# Design review: a minibinder against a cupin type-2 domain protein

The target was a cupin type-2 domain-containing protein from Actinomycetota, possibly a single domain of it. The binding site comprised a threonine-rich strand near its N-terminus, a proline-rich stretch near its C-terminus, and neighbouring loops.

Target sequence: MAVNVVDPKKERTTTTPAGTMTALATPTSGSHQLSTWRVRMEPGSTSPEHRIDRDQVWMPVTGGFEVTVDGRTAEVTTGQAVTIPADSLRRVRTGTAPGEALVCMVPGGHASVPGKDGTMPLPWAE

Starting 65-residue helical binder: MSKALEYYLELFEEAKKIKDSSTRLELLSKAFEIFFPAYVYGDEEGVEEEFEKLEKEIEEALKNQ

Backbone model:
């Protein structure tokens, strides 16, 4: 039986001021119930404050992150995991070192930004 | 229409003409990268239809890989 090993691809990589997301196992690569990707955030990075309509689990593999969820802040570092619940208002930051995490989400999640109409897709999760 | 939205639309239309799925995906990712900060941090509003079109084009390109 074949086992599908997914390699990171440039065409599945999206770079924003907040970070770089690279698709891993997603519905397109045969993971129909989970989307996974790698996120890298350079030192001193801050994500926008936003909501996503699915739970996300963040599992750092390098460095650590400050995660704010509905006004409550915690740090997550390598060997740990944090759940960012669906529809929570979140913001993720790095400190003086770069951070890298694996992220897992149920497929079909979309992001919204407070004060703006509509939702934004996550191309790296498709 | 802002400059970021104009550039996004240009890249989006160019991507639709590309037959190679990997190259099309790269252009679509680049279009998203350009529009993201204008939407998230800037004044762009009412662009849900454009994001829906982008999502569909990405899905189509992925199906053809």

All structures and outcomes here came from computational prediction, not from an assay. Each variant was built on the best design so far, and its replacements were carried forward only where stated.

## The target's C-terminal stretch and strand

The replacement p.Glu55Arg changed a helix 3 glutamate that hydrogen-bonded to target His110, touched Pro121 and lay near the like-charged Glu126. Once it was introduced, the predicted interaction weakened. No reliable pose emerged, but losing the histidine bond may have outweighed any relief of charge repulsion.

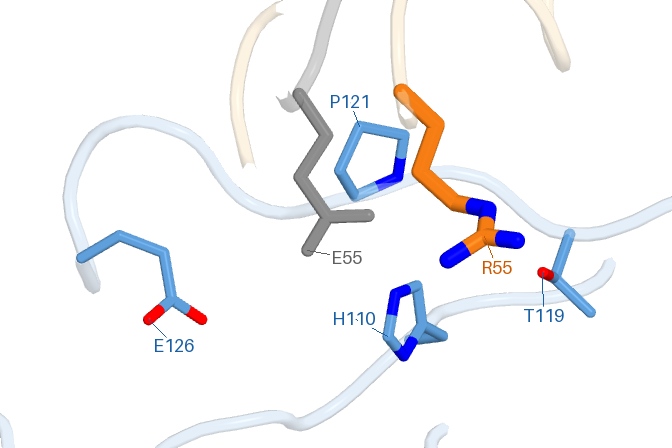
Binder p.Glu55Arg, with the old side chain gray, the new one orange, and target His110, Pro121 and Glu126 blue. The close-ups each come from a single predicted structure, whose polar contacts are dashed; the description keeps to bonds found in a majority of the models.

In helix 2, p.Phe36Gln replaced a ring lying against target Thr16, Pro17 and Met120. This was a large predicted regression from the best design so far. The binder could not be placed confidently; glutamine probably covered this largely nonpolar patch poorly.

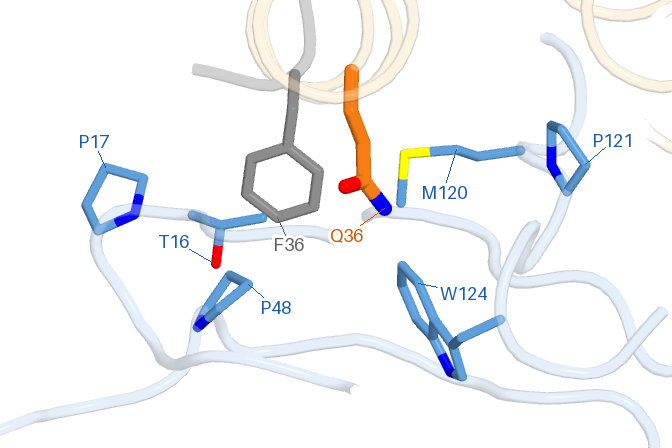
Binder p.Phe36Gln, overlaid on the earlier pose, with target Thr16, Pro17 and Met120.

The helix 3 replacement p.Leu62Lys altered a leucine touching target Arg12, Thr28 and Glu126. The computed verdict was weaker binding. The pose was uncertain, so repulsion from target Arg12 and lost hydrophobic packing remained only possible explanations.

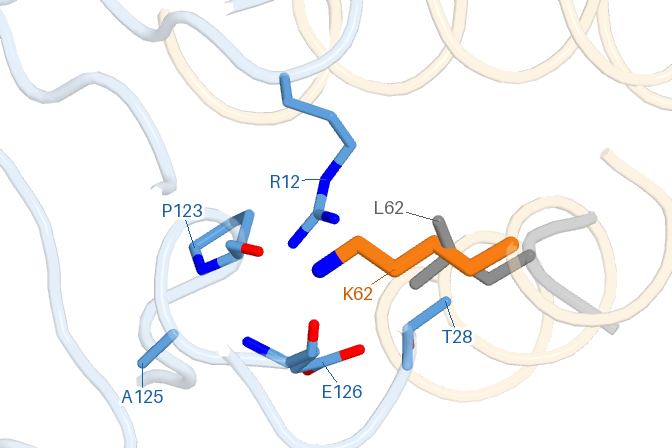
Binder p.Leu62Lys, overlaid on the earlier pose, with target Arg12, Thr28 and Glu126.

In helix 2, p.Leu25Asn was paired with p.Glu33Phe. The leucine had touched target Glu11, while the glutamate met Thr14 and Thr15 and hydrogen-bonded to the latter's backbone. This form was predicted to grip less tightly. In a shifted pose, the asparagine met target Arg12 and the phenylalanine Thr15. Losing the backbone bond may have mattered, though neither replacement was tested alone.

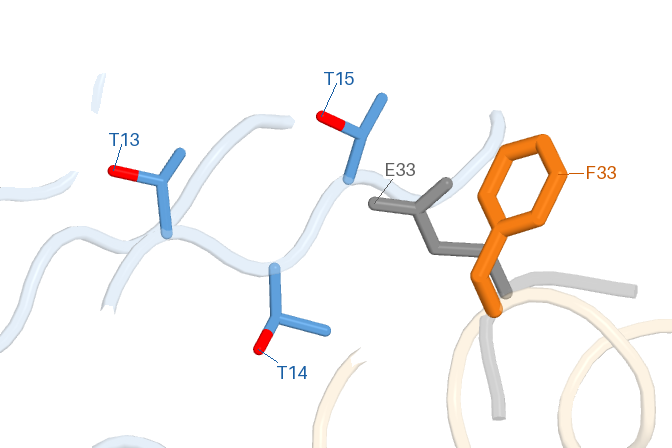
Binder p.Glu33Phe beside target Thr13, Thr14 and Thr15.

## Along the target from Lys116 to Glu126

Another helix 2 variant combined p.Ser29Gly and p.Tyr39Phe. The serine had hydrogen-bonded to the backbone of target Glu11; the tyrosine engaged Lys116 and bonded to the backbone of Asp117. Benchmarked against the best design so far, it ranked far higher for predicted binding, and both replacements were kept.

The pose shifted, with the glycine only grazing the target. Binder Phe39 retained its backbone bond to target Lys116 and added packing against Val113 and Met120, while binder Leu5 and Tyr8 also reached that methionine. Better burial of this nonpolar patch plausibly helped, but neither replacement could be credited separately.

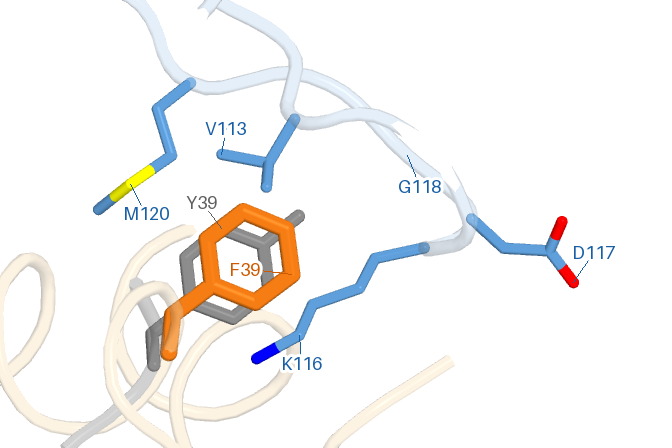
Binder p.Tyr39Phe beside target Val113, Lys116, Asp117 and Met120.

Next, p.Leu28Arg changed a helix 2 leucine resting on target Pro123. With it in place, the modelled interaction strengthened, and it was carried forward. Arginine preserved the proline contact and formed a salt bridge with target Glu126, apparently supplying both a nonpolar stem and a complementary charge.

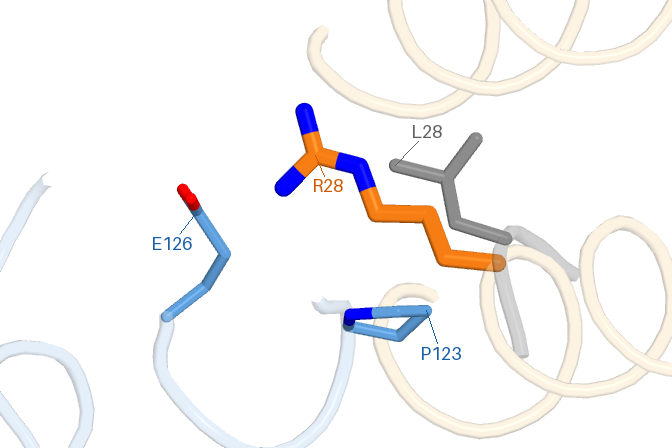
Binder p.Leu28Arg beside target Pro123 and Glu126.

In helix 1, p.Leu5Ala shortened a side chain covering target Gly118 and Met120. The prediction was a step back from the best design so far. Alanine only brushed target Asp117 and Gly118, and new contacts from the binder's N-terminus seemingly did not make up for the lost methionine packing.

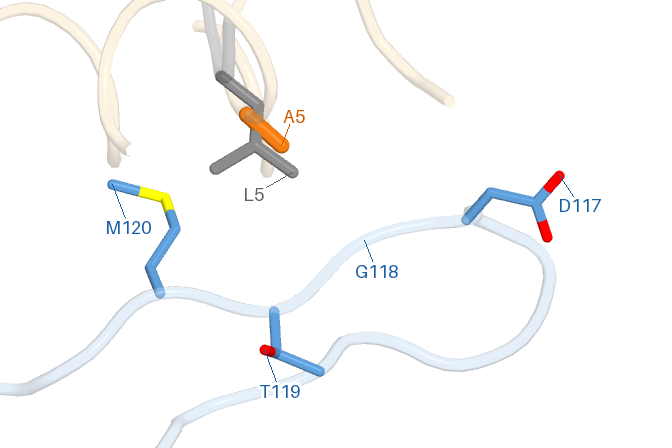
Binder p.Leu5Ala beside target Asp117, Gly118 and Met120.

Also in helix 1, p.Tyr8Val replaced a tyrosine that lay against target Met120 and Pro121 and hydrogen-bonded to the proline's backbone. Binding was computed to be far weaker. Valine made no consistent contact, and binder Leu5 and Phe12 lost contacts too, suggesting that the tyrosine had anchored this helix.

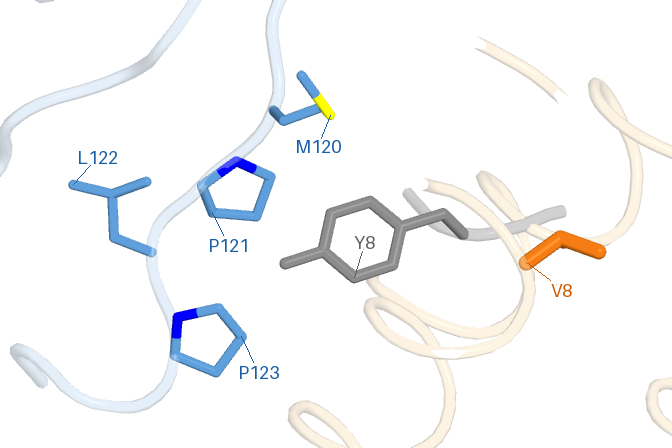
Binder p.Tyr8Val beside target Met120 and Pro121.

## Around the target's prolines

The helix 2 pair p.Phe32Trp and p.Tyr41Asp changed a phenylalanine touching target Thr14, Thr16, Pro123 and Trp124, and a tyrosine touching Pro17. This form was expected to grip about as tightly. Tryptophan traded target Thr16 for Met120 and Leu122, while aspartate scarcely reached Lys116. Both changes may have been tolerated, or their effects may have cancelled.

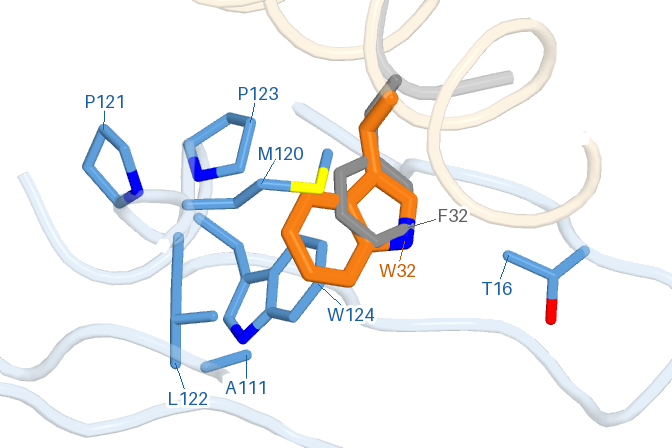
Binder p.Phe32Trp beside target Met120, Leu122, Pro123 and Trp124.

The replacement p.Phe12Tyr added a hydroxyl to a helix 1 ring contacting target Pro121, Pro123 and Glu126. Against the best design so far, it ranked about equally for predicted binding. Tyrosine gained a hydrogen bond to target Glu126 but lost the Pro123 contact, perhaps an even exchange.

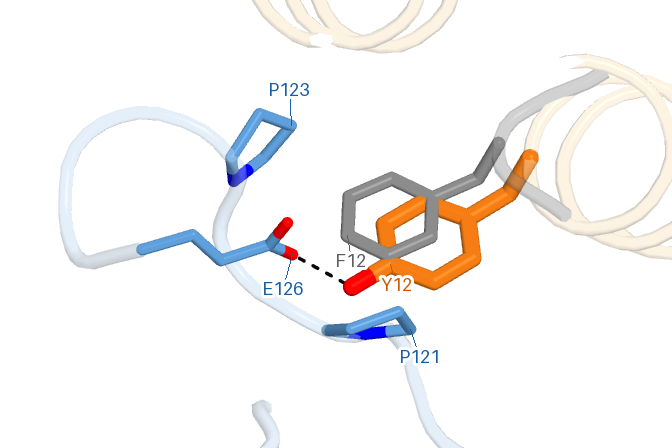
Binder p.Phe12Tyr beside target Pro121, Pro123 and Glu126.

Together, p.Leu9Asn and p.Ser22Asp altered a helix 1 leucine on target Pro121 and a helix 2 serine grazing Glu11. Once they were introduced, the predicted interaction persisted essentially unaltered. Asparagine bonded to the backbone of target Thr119, and aspartate formed salt bridges with Lys9 and Arg12. Lost packing and the cost of shedding water may have offset these polar gains.

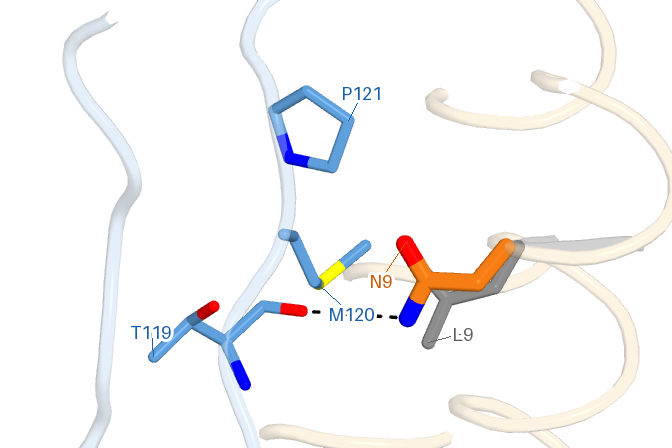
Binder p.Leu9Asn beside target Thr119, Met120 and Pro121.

The variant carrying p.Phe12Trp and p.Phe32Trp enlarged two rings that shared target Pro123, the former also touching Pro121 and Glu126, the latter Trp124 and the strand. It brought no appreciable change in predicted binding. Both tryptophans reached target Leu122, suggesting room for larger aromatics but little reward for them.

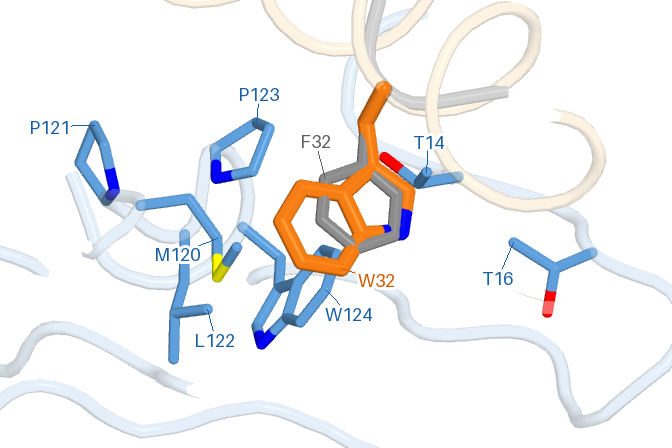
Binder p.Phe32Trp beside target Thr14, Leu122, Pro123 and Trp124.

The pair p.Leu5Val and p.Phe36Val trimmed the leucine on target Gly118 and Met120 and the ring on Thr16, Pro17, Ala18 and Pro48. The computed call was weakened binding. Binder Val5 made only glancing contacts, and Val36 retained just target Thr16. Valine probably lacked the reach, although each position's share of the loss was unresolved.

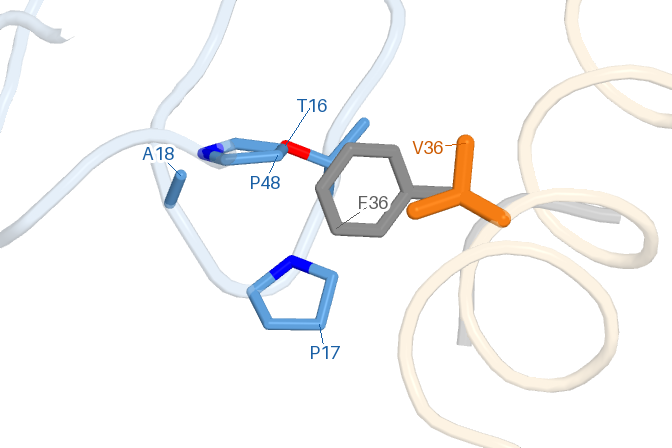
Binder p.Phe36Val beside target Thr16, Pro17, Ala18 and Pro48.

With p.Phe32Arg, arginine replaced the ring spanning the target's strand, Pro123 and Trp124. Compared with the best design so far, this variant ranked far lower for predicted binding. Arginine kept only target Pro123, the pose shifted, and binder Tyr8 and Phe12 lost contacts. A flexible, charged side chain was probably ill suited to this largely nonpolar site.

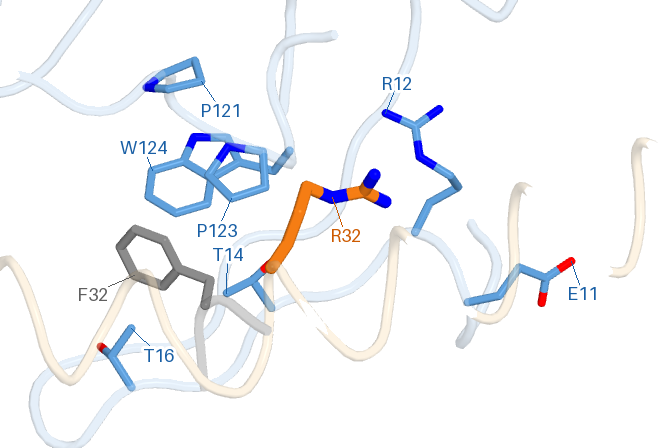
Binder p.Phe32Arg beside target Thr14, Thr16, Pro123 and Trp124.

## The target's charged edge and Pro48 patch

The replacement p.Arg28Gly removed the side chain that lay on target Pro123 and paired with Glu126. Once it was made, the modelled interaction weakened. Glycine hardly touched the proline, and a new salt bridge from binder Glu26 to target Arg12 apparently could not compensate. Glycine may also have loosened the helix.

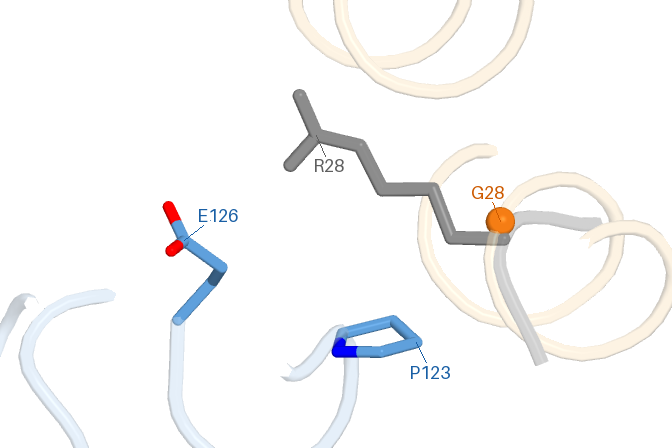
Binder p.Arg28Gly beside target Pro123 and Glu126.

Combining p.Glu26Lys and p.Arg28Leu reversed a helix 2 charge touching target Glu11 and restored the original leucine where arginine had engaged Pro123 and Glu126. The result was a large predicted regression. No dependable pose was obtained. Giving up the salt bridge probably contributed, while the lysine's part could not be isolated.

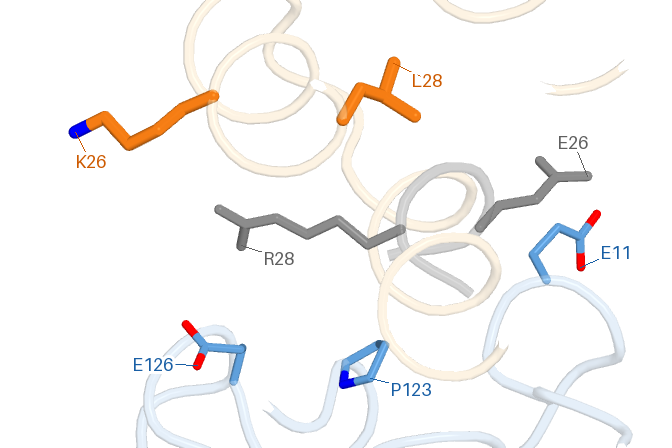
Binder p.Glu26Lys and p.Arg28Leu, overlaid on the earlier pose, with target Glu11, Pro123 and Glu126.

The replacement p.Gly29Gln added a side chain where glycine had skimmed target Thr14 and Pro123. Computed binding was about unchanged. Glutamine hydrogen-bonded to target Arg12 and the Glu11 backbone and rested against Pro123, so this position apparently did not require a tiny residue. The contacts did not explain the lack of gain.

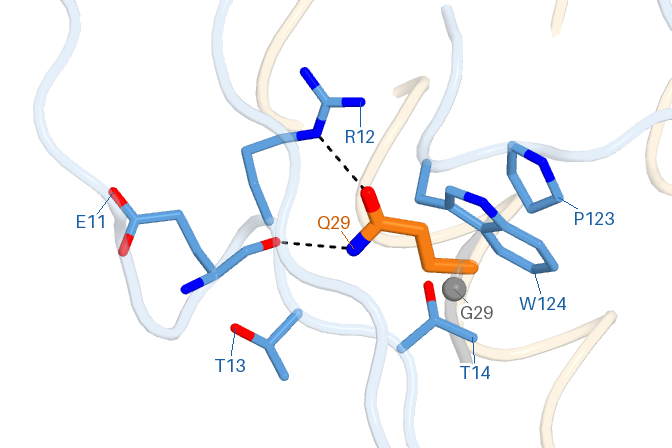
Binder p.Gly29Gln beside target Glu11, Arg12 and Pro123.

With p.Phe36Trp, a larger ring replaced the one touching target Thr16, Pro17, Ala18 and Pro48. This form was predicted to hold the target about as tightly. Tryptophan exchanged target Pro17 and Ala18 for His50, Ala111, Val113 and Met120, suggesting that either aromatic could cover enough of this surface.

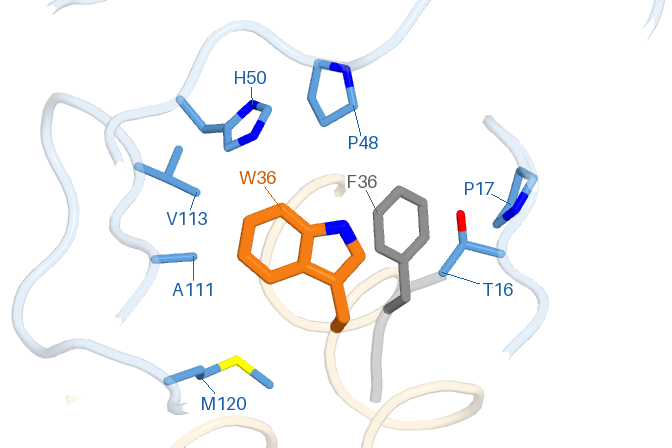
Binder p.Phe36Trp beside target Pro48, His50, Ala111, Val113 and Met120.

## The interface as a whole

The best design overall carried p.Leu28Arg, p.Ser29Gly and p.Tyr39Phe. It ranked far above the start for predicted binding, and its interface was modelled with confidence.

Final sequence: MSKALEYYLELFEEAKKIKDSSTRLELRGKAFEIFFPAFVYGDEEGVEEEFEKLEKEIEEALKNQ

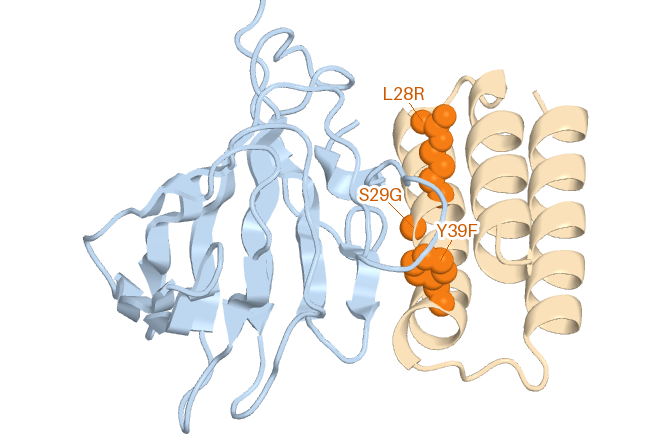
The final complex, with the target pale blue, the binder pale orange, and side chains differing from the start as orange spheres.

The predictions favoured an aromatic face on binder helices 1 and 2, covering the target's strand and its Met120 to Trp124 stretch. On the binder, this meant phenylalanine or tryptophan at positions 32 and 36, an aromatic at 12, leucine's reach at 5, and tyrosine at 8 for packing and a backbone hydrogen bond. They also favoured arginine at 28, opposite target Glu126. Binder Phe39 and Gly29 were favoured as a pair, though glutamine served about as well at 29.

The predictions argued against shortening binder positions 5, 8 or 28, or putting polar or charged side chains in place of the rings at 32 and 36. Positive charges at 55 and 62 were also disfavoured in the starting design. Larger rings and further peripheral polar contacts brought no clear predicted benefit.